# Designing a minibinder against an Anisakis PABS domain

The target is a PABS domain-containing protein from Anisakis simplex, possibly just one domain of it. Its site spans a largely hydrophobic sheet, flanking helices and loops bearing acidic residues. The binder has 65 residues and four helices.

Target sequence: MDITVAERDPVVKDIAKKWFGVKENNRYRIFIKDGVTVLKERMQQNQNFDVVILDSCYFGYEDAICCPTKPYLDESNIRLIRDTLSPNGIMAANMYALRDHDESFKTVINAYKNVFETCLVLDVMLEANKILVCYKRKIEHEDKEKEKIDKAIENIKVQFSLDFWDKY

Starting binder: MSDKELILIILLLMMSTRLAKTDDYKEKMIKIAKKIKKQLKKNGIDPQFFLYLLSKTFIRFKRKR

Co-folded model of the target and the binder:
């Protein structure tokens, strides 16, 4: 697995290293850069990602939508994400809203569906966030794909002994 | 990236808001990170990105205050 992280905040990188034991190497690097900037650089280099993980959040009270942040609701930047993906590439985004939840989530979902061929929404039971999964390709049977993901999540909880998570 | 690694990333994103709610979440987050690291290593998966996601969750809640 080859991972590039775009992180704007050096404190996040410091805590990851000091408290959580993260170590950078030739397969895992953390750049202190804006994510849109990293995507633009990869496009200029004709390099693709197989997966883009979007976990950009701002918890100021001035915006109803906390995750993703405003730059990632701009159509040109959503197209940039799609265009940096390989043909079978996938984007997964954390979605969280402080208020107007249904309208806020619809706003994010519609913005991404205008660009991506298929997007699925994964509900998080008893949690305020949802996960948006968008595919560069069209998925013929979206309901079946979502069922496969939901089943895979439960299987991974068991396989990795992560079912303790349900207690928190 | 394998399908298992992607599903594991999705699972960790799904649980992000629960961890941010606890008053003593620093100790809980570090304990959870150790458990996750152990399980990932046992299954031959490099834990680095997963530990990063957990650290980001910890900081995210702290900054609201």
């Amino acid at each position: 697995m080859d991972i590039t992280v775009a992180e704007r905040d050096p404190v996040v990188k410091d805590i990851a290293k000091k408290w959580f034991g993260v170590k950078e190497n030739n397969r895992y690097r953390i750049f202190i850069k804006d994510g849109v900037t990293v995507l633009k650089e990869r496009m200029q280099q004709n390099q693709n990602f197989d997966v883009v993980i979007l976990d950009s959040c701002y918890f100021g009270y001035e915006d109803a939508i906390c995750c993703p942040t405003k730059p990632y609701l701009d159509e040109s930047n959503i197209r940039l994400i799609r265009d940096t993906l390989s043909p079978n590439g996938i984007m997964a985004a954390n979605m969280y809203a402080l208020r107007d939840h249904d309208e806020s989530f619809k706003t994010v979902i519609n913005a991404y569906k205008n660009v991506f061929e298929t997007c699925l929404v994964l509900d998080v039971m008893l949690e305020a966030n949802k996960i948006l999964v968008c595919y560069k390709r069209k998925i013929e049977h979206e309901d079946k794909e979502k069922e496969k993901i939901d089943k895979a999540i439960e299987n991974i909880k068991v396989q990795f002994s992560l079912d303790f998570w349900d207690k928190y | 990236m394998s399908d298992k690694e992607l599903i594991l990333i999705i699972l960790l994103l799904m649980m992000s808001t629960r961890l941010a709610k606890t008053d003593d979440y620093k100790e809980k987050m570090i304990k959870i990170a150790k458990k996750i690291k152990k399980q990932l290593k046992k299954n031959g998966i490099d834990p680095q990105f997963f530990l990063y996601l957990l650290s980001k969750t910890f900081i995210r809640f702290k900054r609201k205050r």

All structures and binding effects here are inferred by computation, not observed. Each mutant is built on and compared with the reference, the best design so far. Residues belong to the binder unless marked as the target's.

## Helices 3 and 1

The first mutant is Ile32→Val/Ile36→Met. Both isoleucines touch target Trp165, and Ile32 also meets target Phe164 and Tyr168. The ranking is essentially unchanged, so the starting design remains the reference. Val32 keeps the same partners and Met36 adds target Leu162, suggesting some tolerance among greasy side chains.

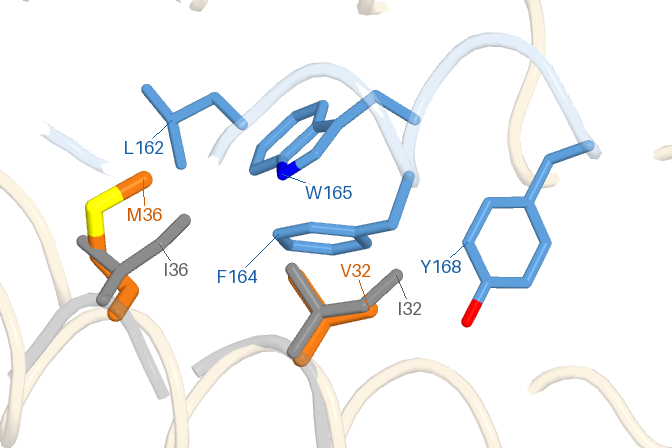
Ile32→Val/Ile36→Met near target Leu162, Phe164, Trp165 and Tyr168, with old side chains gray, new ones orange and target residues blue. The close-ups each come from a single predicted structure, whose polar contacts are dashed; a bond that most other predictions lack is treated as absent in the text.

In Leu6→Phe/Leu13→Met, Leu6 only grazes the target's sheet, while Leu13 rests on target Asp55 and Ile131. This mutant is predicted to improve binding and becomes the reference. Phe6 settles against target Val51, Ile90, Ala92 and Val133, and Met13 adds target Ile53. Fuller coverage of the hydrophobic sheet probably helps, though either swap could be responsible.

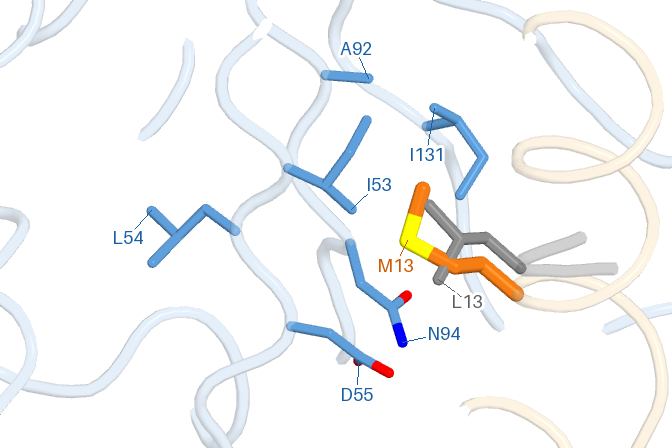
Leu13→Met beside target Ile53, Asp55 and Ile131.

## Helices 2 and 4 and their neighbors

Arg18→Met/Leu54→Tyr/Phe58→Tyr replaces an arginine that pairs with target Glu127 and hydrogen-bonds to the target's backbone, plus two residues lying against target Phe20. It ranks lower. The tyrosines keep their predecessors' partners, but Met18 offers only packing, so the lost polar bonds are a plausible cause.

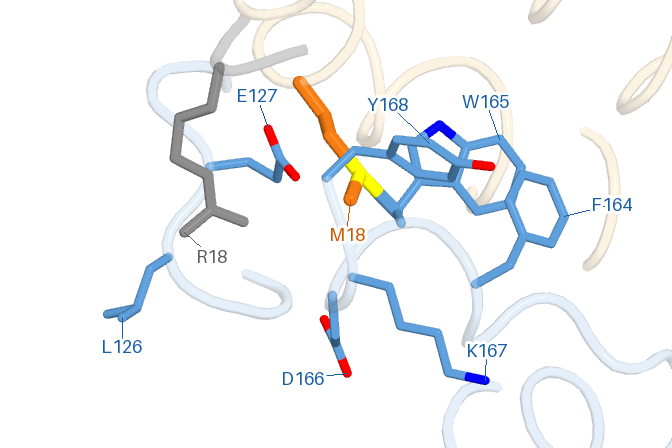
Arg18→Met near target Glu127, Trp165 and Tyr168.

Next comes Tyr52→Leu/Arg63→Ser. Tyr52 touches target Val5, Val12 and Ile30 and hydrogen-bonds to target Glu7; Arg63 forms a salt bridge with target Asp9. The pair is predicted to diminish binding. Leu52 retains only target Val5 and Ser63 has no lasting partner, so both positions seem underfilled.

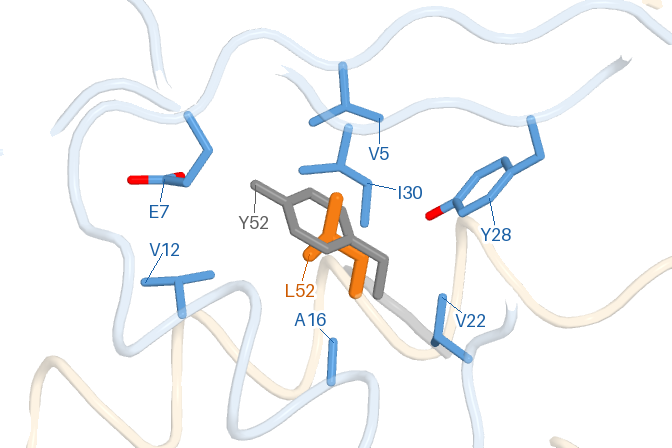
Tyr52→Leu among target Val5, Glu7, Val12 and Ile30.

Ile30→Leu/Arg63→Tyr/Lys64→Met also alters the arginine paired with target Asp9, along with two residues lacking stable contacts. It ranks much higher, and all three swaps join the reference. Leu30 reaches target Trp19 and Phe20, Tyr63 meets target Phe59, and Met64 brushes target Tyr96. Met15 also gains target Tyr96 and a backbone hydrogen bond with target Asn129. Together, these contacts may outweigh the lost salt bridges at positions 18 and 63.

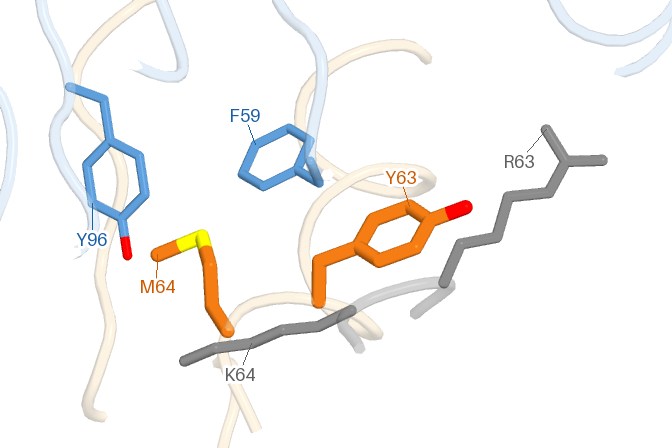
Lys64→Met and Arg63→Tyr near target Phe59 and Tyr96, with the old binder overlaid on the new pose.

Ile32→Leu/Tyr63→Lys changes residues resting on target Phe164 and Phe59, respectively. It is predicted to impair binding. Leu32 shifts to target Trp165, while Lys63 merely skims target Tyr61. Losing the aromatic pairing may matter, as may Met15's departure from target Tyr96.

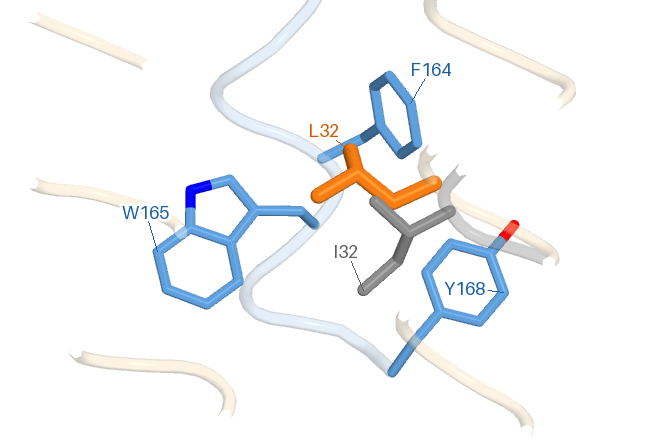
Ile32→Leu beside target Phe164 and Trp165.

## The amino-terminal segment and its surroundings

In Met1→Trp/Met13→Leu, Met1 starts against target Met1 and Val51, and Met13 against target Ile53, Asp55 and Ile131. The mutant ranks far lower. Trp1 adds target Ile3, but Leu13 loses target Ile53. Methionine's unbranched reach may suit position 13, although the bulky tryptophan could also be costly.

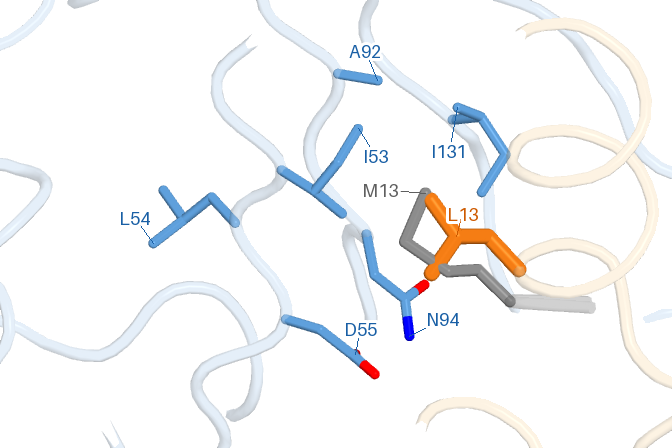
Met13→Leu near target Ile53, Asp55 and Ile131.

Met14→Leu/Leu19→Asn/Tyr52→Phe involves Met14 on target Val124 and Glu127, Leu19 on target Tyr168, and the tyrosine bonded to target Glu7. It is predicted to diminish binding sharply. Leu14 shifts toward target Asp123 and Ile131, and Asn19 sets a polar group against its aromatic partner. Phe52 broadens its packing but cannot hydrogen-bond, hinting that the hydroxyl matters.

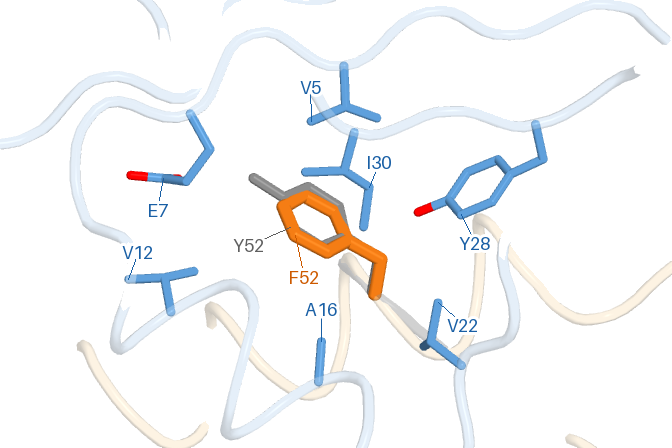
Tyr52→Phe among target Val5, Glu7 and Ile30.

## Around the target's helices

Leu30→Asn/Leu40→Arg replaces one leucine on target Trp19 and Phe20 and another on target Phe160. These swaps are predicted to impair binding severely. Asn30 hydrogen-bonds to the tryptophan but gives up the packing, and Arg40 finds no stable partner. These aromatic surfaces apparently prefer hydrocarbon neighbors.

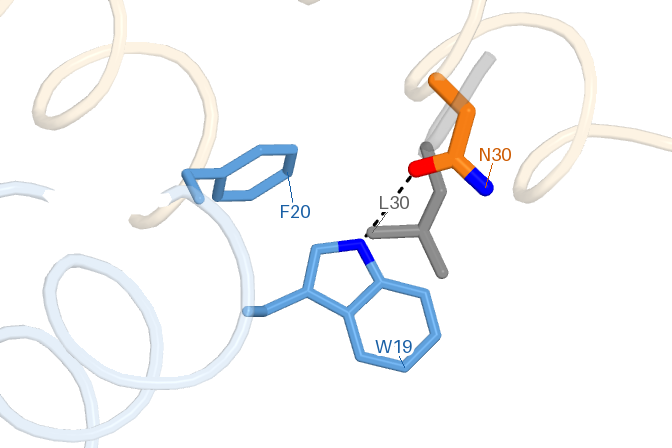
Leu30→Asn beside target Trp19 and Phe20.

With Gln48→Asn/Tyr63→Arg, the old glutamine touches target Tyr28 and bonds to the backbone of target Lys23, while the tyrosine lies on target Phe59. The result ranks lower. Asn48 preserves its contacts and Arg63 regains target Asp9, suggesting that this salt bridge is a poor substitute for aromatic packing.

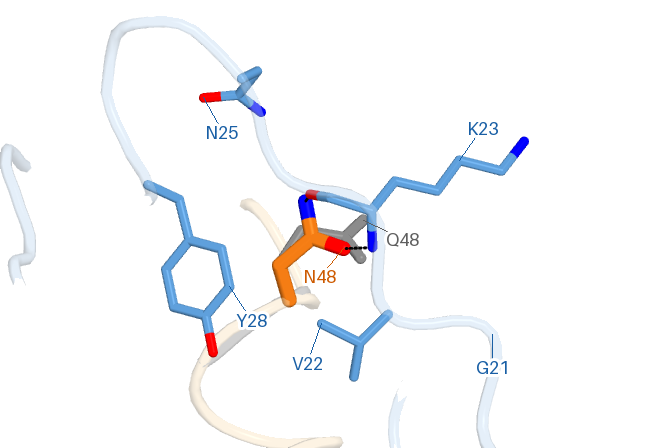
Gln48→Asn near target Lys23 and Tyr28.

Leu8→Trp/Ser55→Met enlarges Leu8, on target Ile156 and Phe160, and Ser55, on target Ala16 and Phe20. The mutant is predicted to impair binding greatly. Trp8 adds target Leu162 and Met55 adds target Val12 and Ile15, yet contacts disappear elsewhere. The extra bulk may push the binder out of position.

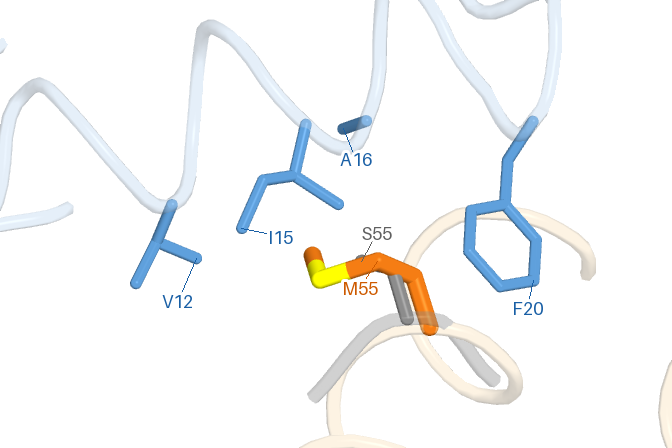
Ser55→Met among target Val12, Ile15, Ala16 and Phe20.

In Ile36→Phe/Leu51→Asn/Ile59→Val, Ile36 contacts target Leu162 and Phe164, Leu51 grazes target Phe20 and Val22, and Ile59 covers target Val12 and Ile15. This combination ranks far below the reference. Phe36 loses target Phe164, Val59 keeps its partners, and Asn51 bonds to the backbone of target Phe20. That bond may not repay the cost of removing water from an amide.

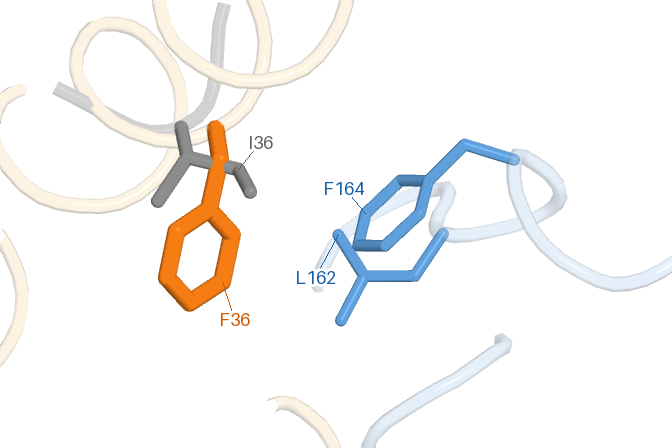
Ile36→Phe beside target Leu162 and Phe164.

Leu51→Asn/Ser55→Ala changes the same lightly engaged leucine and the serine on target Ala16 and Phe20. It is predicted to diminish binding markedly. Ala55 keeps its neighbors and Asn51 makes its backbone bond, but Leu30 loses target Trp19 and Phe20. Asn51 is suspect, having appeared in both mutants, though never alone.

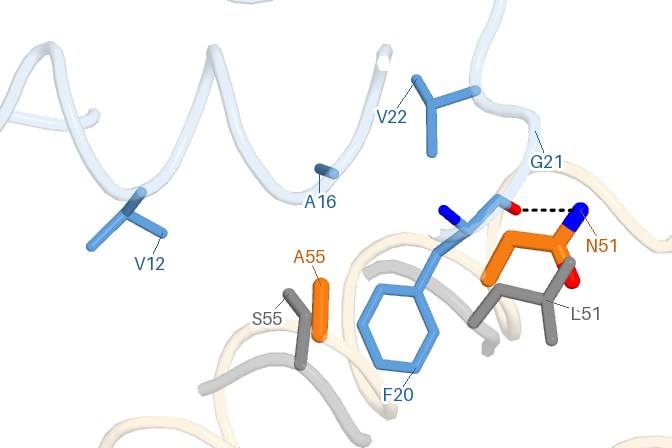
Ser55→Ala and Leu51→Asn near target Ala16, Phe20 and Val22.

## The target's loops and the patches beside them

Arg18→Trp/Tyr52→Met/Tyr63→Val removes side chains that hydrogen-bond to the backbone of target Tyr168, hydrogen-bond to target Glu7, and rest on target Phe59, respectively. It ranks much lower. Trp18 gains aromatic neighbors and a backbone bond to target Glu127, but Met52 only packs and Val63 disengages. The new contacts probably cannot replace the old.

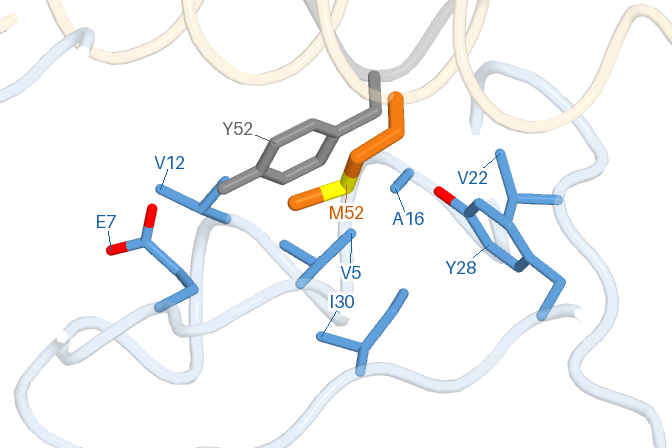
Tyr52→Met near target Val5, Glu7 and Ile30.

Ile7→Val/Phe49→Met concerns Ile7, on target Ala152, Ile153 and Ile156, and Phe49, on target Ile3, Val5 and Tyr28. The mutant is predicted to impair binding. Val7 holds its partners while Met49 keeps only target Ile3, suggesting that a broad ring covers this sheet better.

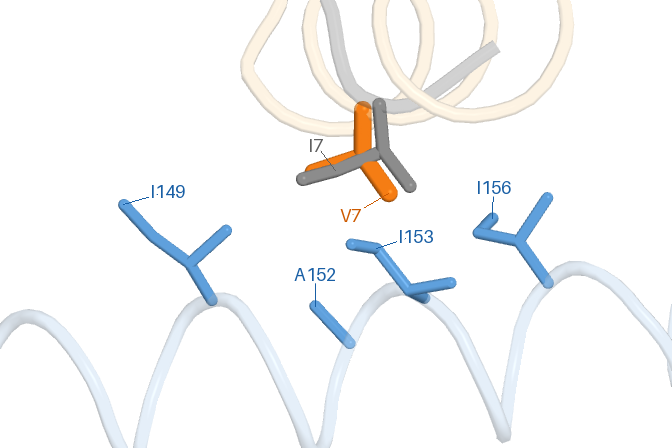
Ile7→Val beside target Ala152, Ile153 and Ile156.

For Arg18→Pro/Leu51→Phe, the arginine touches target Leu126 and bonds to target Tyr168, while the leucine skims target Phe20 and Val22. The ranking falls far lower. Phe51 packs against target Phe20, but Pro18 only touches target Tyr168, and Met15 loses target Tyr96 and Asn129. Proline donates no hydrogen bond and may distort this stretch.

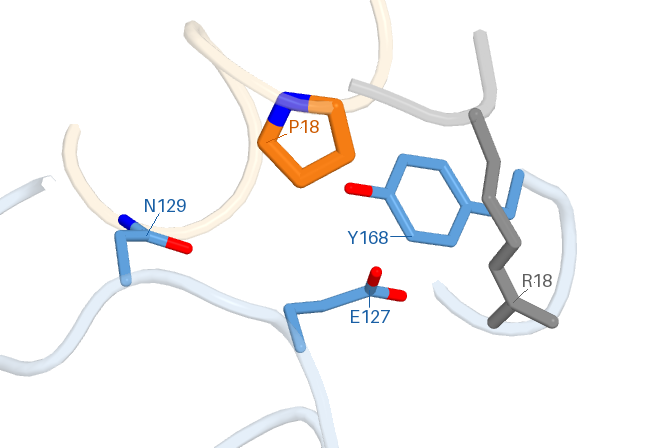
Arg18→Pro near target Glu127, Asn129 and Tyr168, with the old binder overlaid on the new pose.

Lys35→Tyr/Phe58→Tyr replaces a lysine brushing target Ser161 and a phenylalanine on target Ile15 and Phe20. It is predicted to diminish binding. Tyr35 bonds to the backbone of target Ser161 and adds packing, while Tyr58 trades target Ile15 for target Trp19. These local contacts leave the decline unexplained, though Met15 again loses its partners.

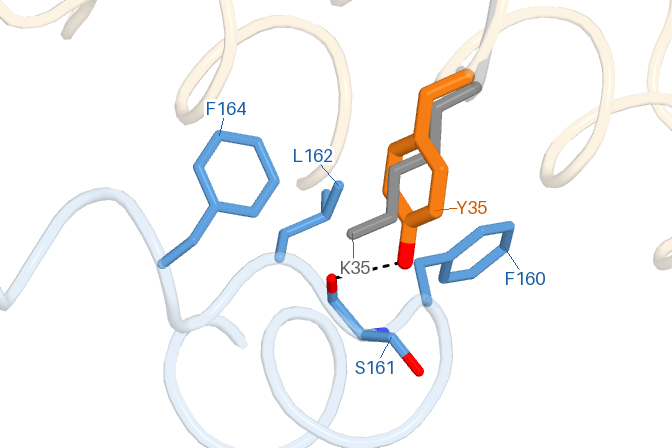
Lys35→Tyr near target Ser161, Leu162 and Phe164.

## The sheet and the adjoining helix

Ile9→Asn/Leu30→His/Ile59→Gln alters Ile9 on target Ile53, Leu30 on target Trp19 and Phe20, and Ile59 on target Val12 and Ile15. The mutant ranks much lower. Asn9 stays in contact, but His30 loses target Phe20 and Gln59 loses target Ile15. Polar groups likely suit these greasy patches poorly.

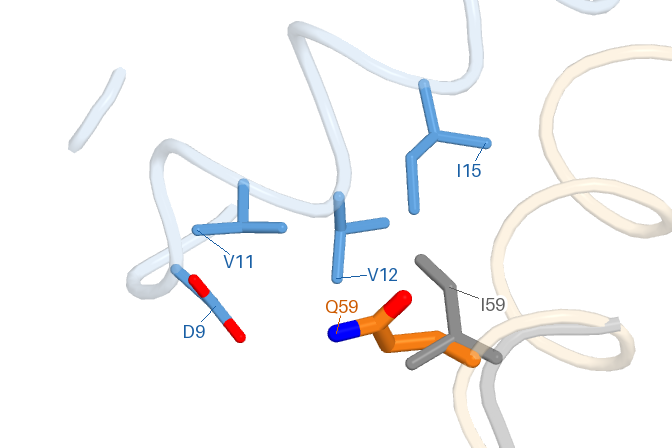
Ile59→Gln beside target Val12 and Ile15.

In Ile9→Phe/Phe49→Thr/Tyr52→Ser, the isoleucine rests on target Ile53, both rings meet target Val5, and Tyr52 bonds to target Glu7. The swaps are predicted to impair binding substantially. Phe9 gains no partner, Thr49 loses target Val5 and Tyr28, and Ser52 bonds to target Tyr28 instead. Small side chains probably leave the sheet poorly covered.

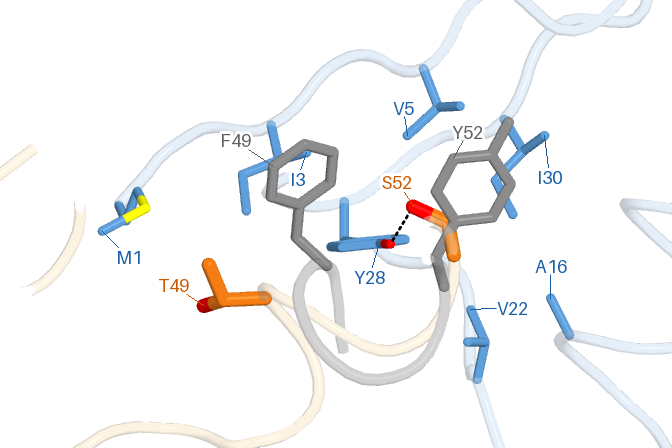
Tyr52→Ser and Phe49→Thr near target Ile3, Val5, Tyr28 and Ile30.

## What the target wants

The best design carries Leu6→Phe/Leu13→Met/Ile30→Leu/Arg63→Tyr/Lys64→Met. It ranks far higher than the start, with a confidently predicted interface.

Final binder: MSDKEFILIILLMMMSTRLAKTDDYKEKMLKIAKKIKKQLKKNGIDPQFFLYLLSKTFIRFKYMR

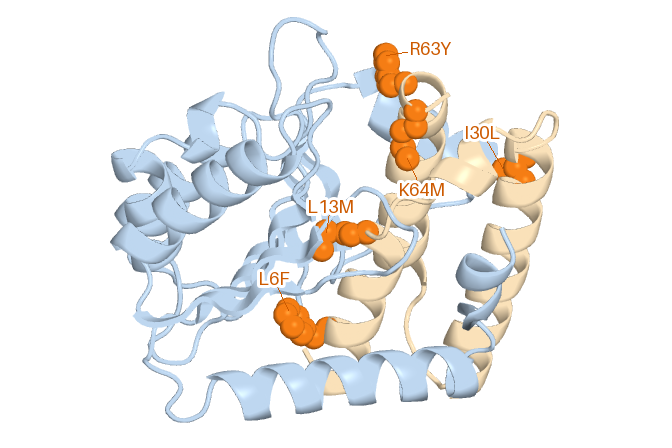
The final complex, with the target pale blue, the binder pale orange and side chains differing from the start as orange spheres.

Because swaps came in groups, individual preferences remain inferences. The predictions favor hydrophobic coverage of the target's sheet by Phe6, Ile9, Met13 and Phe49, and of its helices by Leu8, Leu30, Ile36, Leu40, Phe58 and Ile59. They favor an aromatic at position 63 against target Phe59, tyrosine at 52 to combine packing with a bond to target Glu7, and arginine at 18 to reach the target's backbone. Lys56 and Arg60, never varied, supply salt bridges to target Glu7 and Asp55.

The predictions argue against polar replacements at positions 30, 40, 51 and 59, loss of the rings at 49 and 52, and added bulk at 8 and 55 together. They also disfavor gaining local contacts while loosening others, particularly Met15's hold on target Tyr96 and Asn129.